The starting design was a 125-residue nanobody that sat against aspartate 1-decarboxylase with all three CDR loops in contact.

Target: MIRTMMNAKIHRARVTESNLNYVGSITIDSDILEAVDILPNEKVAIVNNNNGARFETYVIAGERGSGKICLNGAASRLVEVGDVVIIMTYAQLNEEEIKNHAPKVAVMNEDNVIIEMIHEKENTIVL

Starting nanobody: EVQLVESGGGVVQPGRSLRLSCAASGFFLQYATMHWVRQAPGKGLEWIGNIGVRGDTDYNPSLKSLVTISRDDSTNTLYLQMNSLRAEDTAIYYCARRRMPSKNYKNPSPDSFSWGKGTLVTVSS

Structure prediction before any mutation:
């Protein structure tokens, strides 16, 4: 049996840039991607805390250490620079993989620096 | 608050080795690409190298045989090992995290990074 499980979350990242004149995607600082194990071209789900928008797109790797979170193309119409977003990935896992599954949740500060890494498996509420 | 505090500098004889430390607080070194940069008296900033999130290192070609960057994730500490020190290695040494939005960190300017106060290394007899 295959279940779709939350795999990685970038919690409360700040949108740094929006670019309507590019292909629909999200550009994310490669340091952040590597910290939570998200690959270029991977599908992400995005929730905008400021306006409630929910959408999906794919990842483009951004410059390391830049703190860049840039919404490109049509996705840029769903954000404003400075908005706070949650970025999530999901994985399709079999029963054996689920037993050892430990999703990573990176908690961001206002400069898009990772200040905490949480394993959401044991705690469904972040206080 | 994000802070970087360098230590381990001092006066050292030519030919000796020295290990510098950088203690980080307010964030995790293992989730950021970290850099070492130095400034010799009367000179500009010189990039030494970096260590990435996955632990891979990249060095200034002119220094590659003389330096090693490492980190200890359990103590959140970055290290710079320097060997066969020369008088020209006299400088203030900084550990650094890229400043948003920096462009060319290998030719650094004061705005390329967020840095600490640095630690002075003096190589003299």
């Amino acid at each position: 049996m295959i279940r779709t499980m939350m795999n990685a979350k970038i919690h409360r990242a700040r949108v740094t840039e929006s670019n309507l004149n590019y292909v629909g995607s999200i550009t994310i600082d490669s340091d952040i991607l590597e910290a939570v194990d998200i690959l270029p071209n991977e599908k992400v789900a995005i929730v905008n805390n400021n306006n409630g928008a929910r959408f999906e797109t794919y990842v483009i790797a951004g410059e390391r250490g830049s703190g860049k979170i840039c919404l490109n193309g049509a996705a840029s119409r769903l954000v404003e620079v400075g908005d706070v977003v949650i970025i999530m990935t999901y994985a399709q896992l079999n029963e054996e993989e689920i037993k050892n599954h430990a999703p990573k949740v990176a908690v961001m500060n206002e400069d898009n620096v990772i200040i905490e890494m949480i394993h959401e498996k044991e705690n469904t509420i972040v206080l | 608050e994000v802070q970087l505090v360098e230590s381990g500098g001092g006066v050292v004889q030519p030919g000796r080795s020295l290990r510098l430390s950088c203690a980080a607080s307010g964030f995790f070194l293992q989730y950021a690409t970290m850099h070492w940069v130095r400034q010799a008296p009367g000179k500009g900033l010189e990039w030494i190298g970096n260590i990435g999130v996955r632990g891979d290192t990249d060095y200034n070609p002119s220094l590659k045989s003389l330096v090693t960057i490492s980190r200890d994730d359990s103590t959140n500490t970055l290290y710079l090992q320097m060997n066969s020190l020369r008088a020209e290695d006299t400088a203030i040494y900084y550990c650094a995290r890229r400043r948003m939005p920096s462009k060319n960190y290998k030719n650094p300017s004061p705005d390329s990074f967020s840095w600490g106060k640095g630690t002075l290394v003096t190589v003299s007899s």

Every structure here was computed, and every verdict on binding came from a prediction about the interface rather than a measurement. Numbering is sequential along each chain, with no antibody scheme applied.

In the binder's CDR1, Phe27 rested on target Val113, Phe28 on Ile115 and Glu116, and Tyr31 on Ala35, Ile114 and Met117, while Thr33 hydrogen-bonded to target Asp31. In CDR2, Val53 lay against the target's helical Asp31 and Glu34, and Arg54 against Glu34. From CDR3, Arg98 touched target Gly65 and formed a salt bridge with Glu63.

## Round 1: F28L and Y31H

These swaps replaced the CDR1 aromatics that covered target Ala35 and Ile114 through Met117. The prediction was a far worse binder. No reliable pose emerged, so neither swap could be singled out, though lost hydrophobic surface was a plausible cause.

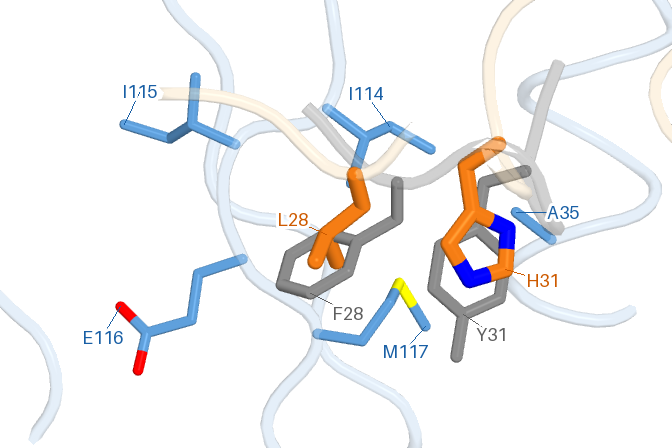
F28L and Y31H by target Ala35 and Ile114 through Met117, with old side chains gray, new ones orange and target residues blue. Throughout, dashed lines are the polar contacts of just the one model drawn; the text counts only contacts that most of the models share.

## Round 2: G52Q

Gly52 in CDR2 had no consistent partner. Of the two, the starting design and the G52Q variant, the better predicted binder was the variant. Gln52 reached target Arg64, probably supplying useful surface, and binder Arg54 gained a salt bridge to target Asp37. Binder Arg98 also picked up target Ser66, while Phe27 left target Val113. This variant became the template, the design on which further swaps were made.

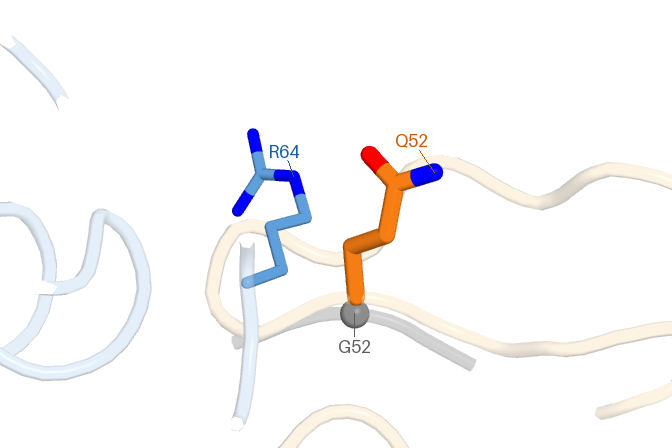
G52Q beside target Arg64.

## Round 3: T33N

Binder Thr33 held target Asp31 through backbone and side-chain hydrogen bonds. With T33N in place, the binder was predicted to fall far below the template. It could not be placed with confidence. Asparagine is also polar, so threonine's particular geometry probably mattered.

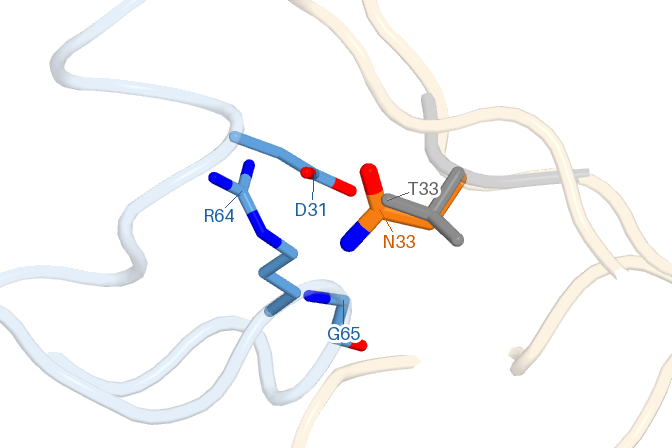
T33N laid onto the template's pose, near target Asp31, Arg64 and Gly65.

## Round 4: Y105W

Tyr105 in CDR3 leaned on target Arg14 and Val81. Y105W was modelled as a probably neutral change. Tryptophan kept Arg14 and exchanged Val81 for Thr16, apparently an even trade, and the template kept its tyrosine.

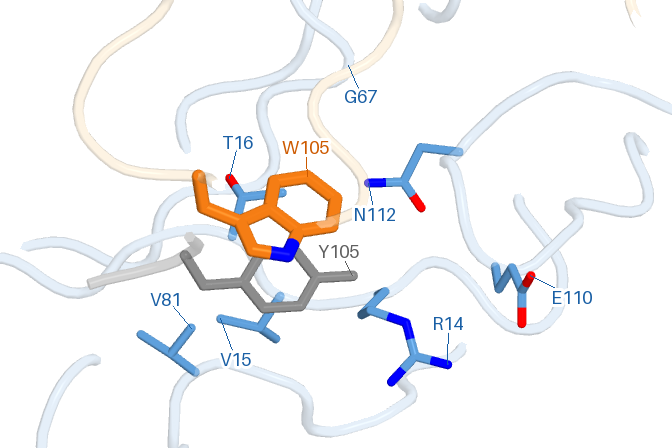
Y105W near target Arg14, Thr16 and Val81.

## Round 5: A32R and R54S

Binder Ala32 grazed target Asp31, while Arg54 touched target Glu34 and paired with Asp37. Between the template and this double swap, the template was by far the better predicted binder. Arg32 hydrogen-bonded to the backbone of target Gly65, and Ser54 made a backbone hydrogen bond with Glu34. The lost salt bridge or the added bulk at 32 could have been responsible.

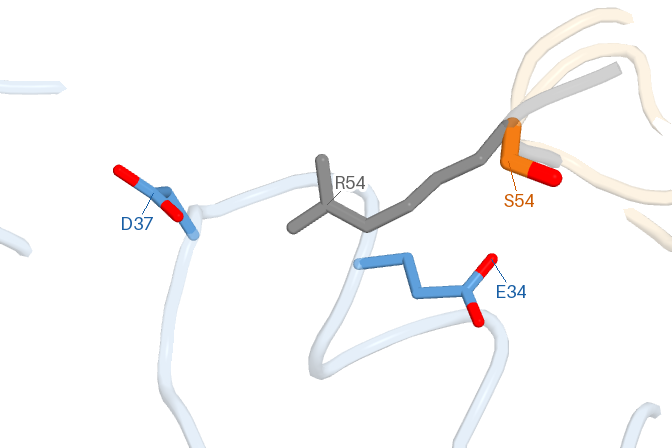
R54S beside target Glu34 and Asp37.

## Round 6: Y31F

Binder Tyr31 covered target Ala35, Ile114 and Met117. With Y31F in place, the binder was expected to match the template. Phenylalanine kept the same partners, suggesting that this nonpolar patch had little use for the hydroxyl. The swap was not retained.

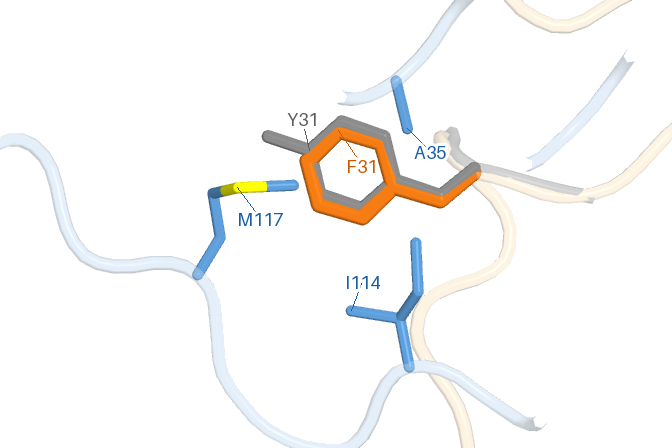
Y31F against target Ala35, Ile114 and Met117.

## Round 7: R97V

Arg97 in CDR3 only brushed target Val113. R97V came out as a much worse predicted binder. Valine made no lasting contact, but so small a loss did not explain the result. Arginine may have supported the loop's shape.

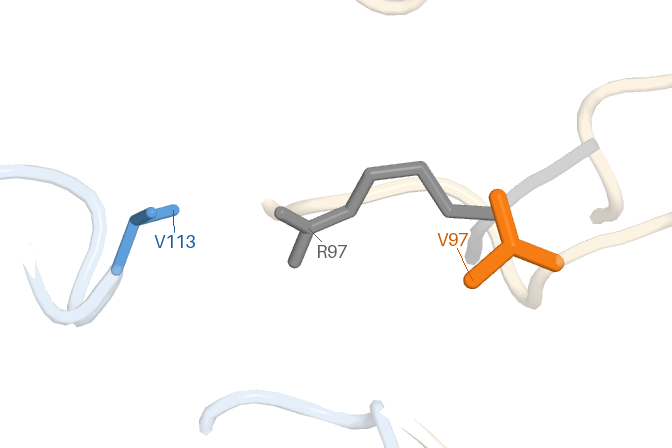
R97V near target Val113.

## Round 8: D58E and S102G

Asp58 in CDR2 had no regular contact, and Ser102 in CDR3 skimmed target Asp111. Of the template and this variant, the better modelled binder was the variant. The pose shifted, and Gly102 made a backbone hydrogen bond with target Glu63. Binder Phe27 regained target Val113, and Pro101 replaced Arg98 against target Ser66. Glu58 remained unengaged, but the credit could not be divided. Both swaps entered the template.

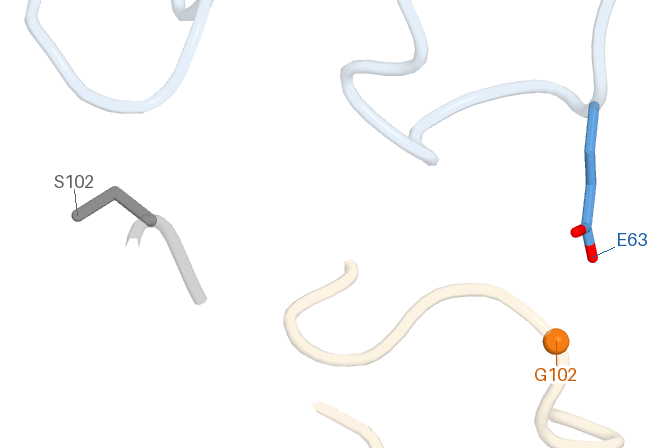
S102G near target Glu63, with the old binder laid onto the new pose.

## Round 9: Y31V

This swap removed the binder's ring from target Ala35, Ile114 and Met117. With Y31V in place, the binder was predicted to underperform the template. Valine reached the same residues but probably covered them less fully than tyrosine or phenylalanine.

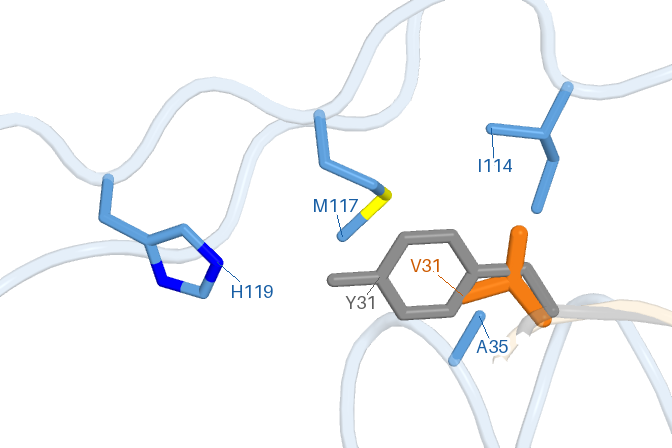
Y31V near target Ala35, Ile114, Met117 and His119.

## Round 10: R98H and P101Q

In CDR3, Arg98 paired with target Glu63, touched Gly65 and hydrogen-bonded to the Arg64 backbone, while Pro101 rested on target Ser66. The swaps gave a worse computed binder. His98 merely lay against Arg64, Gln101 grazed Glu63, and CDR1 lost touch with target Val113 and Glu116. Losing arginine's reach and charge was a likely cause, though not an isolated one.

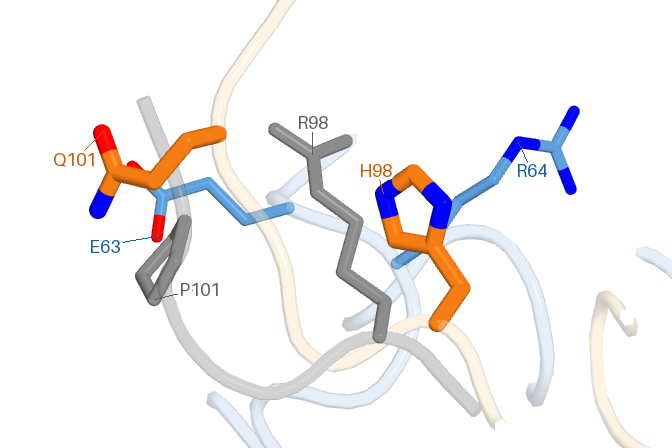
R98H and P101Q near target Glu63 and Arg64, with the old binder laid onto the new pose.

## Round 11: G102D and K103R

Binder Gly102 had its backbone hydrogen bond with target Glu63, which Lys103 scarcely reached. Of the two designs, the template was the better predicted binder. The pose moved, Asp102 found no stable partner, Arg103 brushed target Arg14, and Phe28 left target Glu116. A carboxylate near Glu63 may have been unwelcome, but either swap could have contributed.

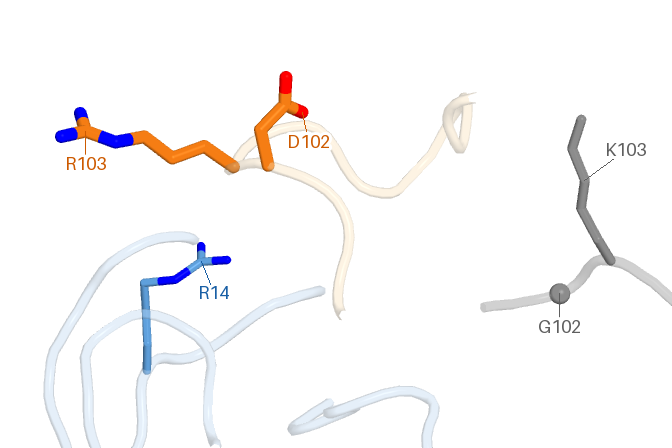
G102D and K103R with target Arg14, the old binder laid onto the new pose.

## Round 12: T57I

Thr57 in CDR2 made no sustained contact. With T57I in place, the binder roughly equalled the template in the prediction. Isoleucine also stayed clear of the target, which probably explained the indifference, and the template stood.

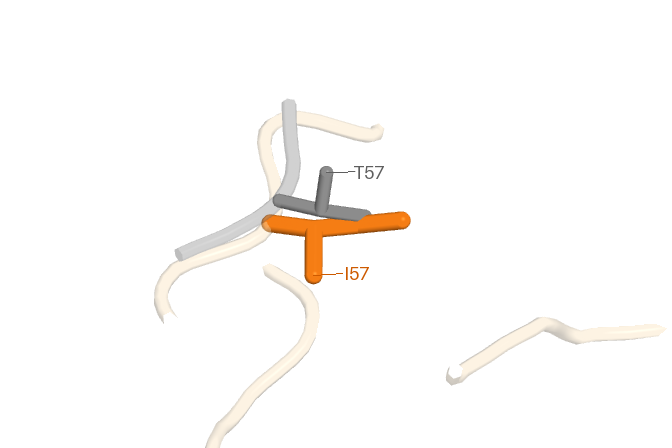
T57I, with no target residue close enough to draw.

## Round 13: R54Y

Binder Arg54 lay on target Glu34 and formed a salt bridge with Asp37. R54Y was predicted to bind far worse. Tyrosine kept Glu34 but lost the bridge, and in the shifted pose binder Arg98 lost its packing against target Glu63 and its bond to the Arg64 backbone. As with serine earlier, a neutral residue seemed poorly suited to this acidic patch.

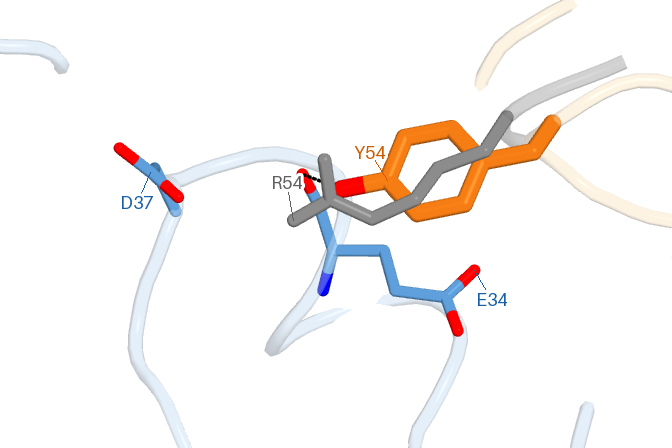
R54Y beside target Glu34 and Asp37.

## Round 14: Q52W and V53K

In CDR2, Gln52 touched target Arg64, and Val53 sat against target Asp31 and Glu34. Between template and variant, the prediction favored the template by a wide margin. The variant had no trustworthy pose. The larger side chains may have crowded the interface, despite lysine's complementary charge.

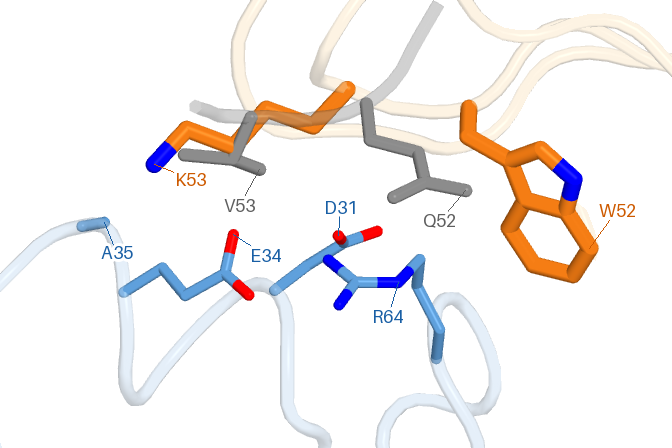
Q52W and V53K near target Asp31, Glu34, Ala35 and Arg64.

## Round 15: P101G

Pro101 in CDR3 rested on target Ser66. With P101G in place, the binder was predicted to outperform the template. Gly101 hardly met Ser66, and Gly102 lost its bond with target Glu63, but binder Arg98 regained Ser66 and Met100 settled on target Asp111. A more flexible backbone probably let these neighbors fit better. The swap joined the template.

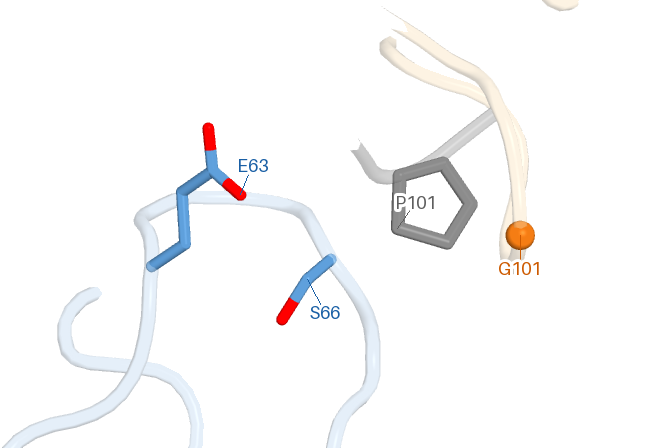
P101G near target Glu63 and Ser66.

## Round 16: M100L

Binder Met100 lay against target Asp111. M100L was computed to be about neutral. Leucine kept that contact and added target Gly67, suggesting that a similarly sized aliphatic side chain served equally well. Methionine stayed.

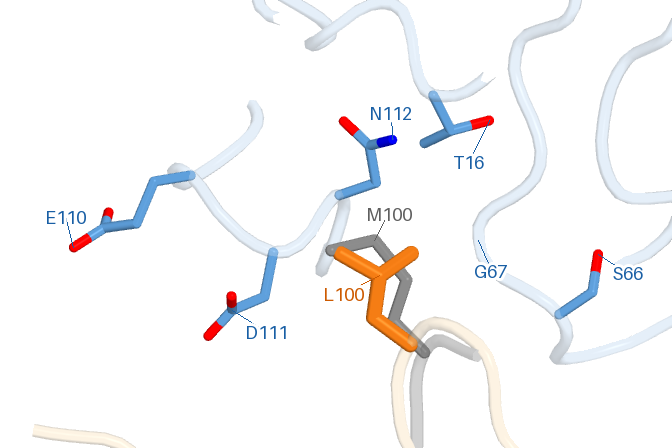
M100L near target Thr16, Gly67 and Asp111.

## Round 17: Q52D

By now binder Gln52 both touched and hydrogen-bonded to target Arg64. Of the template and the Q52D variant, the better predicted binder was the template. Asp52 did form a salt bridge with Arg64, and Met100 gained target Thr16 and Asn112. However, binder Arg54 now sat close to Arg64, and that repulsion may have outweighed the gains.

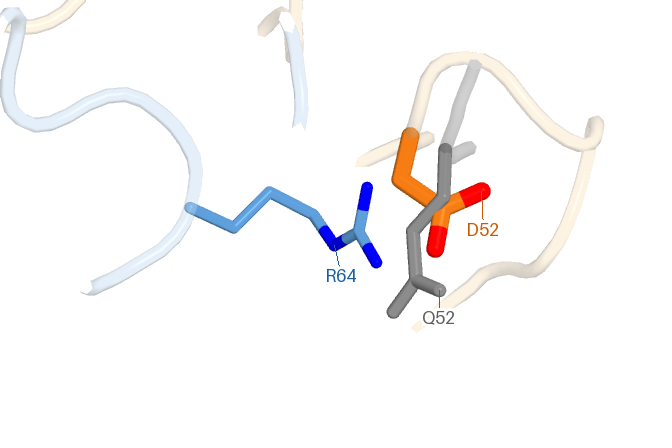
Q52D beside target Arg64.

## Round 18: V53H and M100H

Binder Val53 contacted target Asp31 and Glu34, and Met100 target Asp111. The histidine pair gave a far worse predicted binder. His53 kept only Glu34, and His100 moved to target Thr16. Binder Arg54 gained a salt bridge with Glu34, but Arg98 lost target Ser66 and its bond to the Arg64 backbone. Either ring could have disturbed the fit.

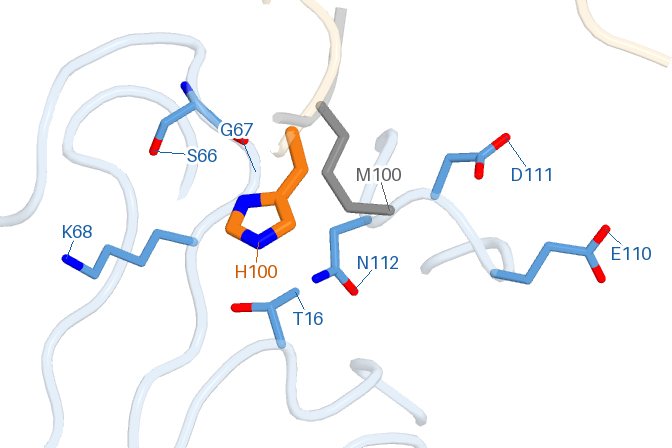
M100H near target Thr16, Ser66 and Asp111.

## The final design and what the target wants

The best design came from round 15. It carried G52Q, D58E, P101G and S102G, and was predicted to bind far better than the start, with a confidently modelled interface.

Final nanobody: EVQLVESGGGVVQPGRSLRLSCAASGFFLQYATMHWVRQAPGKGLEWIGNIQVRGDTEYNPSLKSLVTISRDDSTNTLYLQMNSLRAEDTAIYYCARRRMGGKNYKNPSPDSFSWGKGTLVTVSS

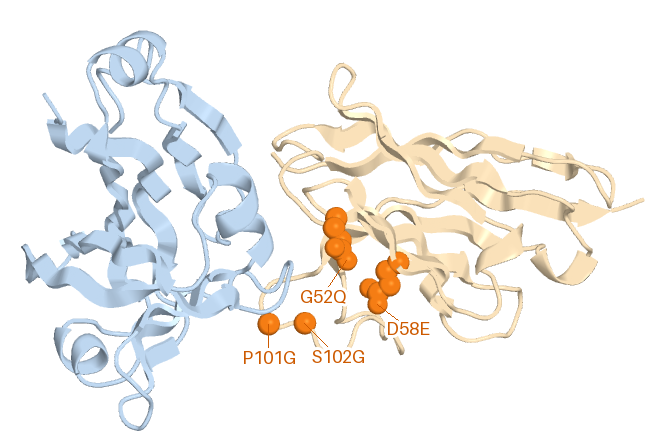
The final complex, with the target pale blue, the binder pale orange and side chains that differ from the start as orange spheres.

In CDR1, the predictions favored keeping Phe27, Phe28 and an aromatic ring at 31 over the target's Val113 to Met117 stretch, with threonine at 33 for target Asp31. In CDR2, they favored neutral glutamine at 52 for target Arg64, compact valine at 53 and arginine at 54 by the acidic helix, although its Asp37 salt bridge was absent from the final model. In CDR3, they favored arginine at 97, arginine at 98 for target Glu63, methionine or leucine at 100, and glycines at 101 and 102. Binder position 27 was never varied, and the evidence for 28, 53, 98 and 102 came only from paired swaps.

The predictions argued against shrinking the binder's residue 31 to valine, putting asparagine at 33, removing those arginines, or placing an acid at 52, and more tentatively against bulk at 52 and 53. A new salt bridge did not guarantee a predicted gain, so each swap was best judged together with its effect on neighboring residues.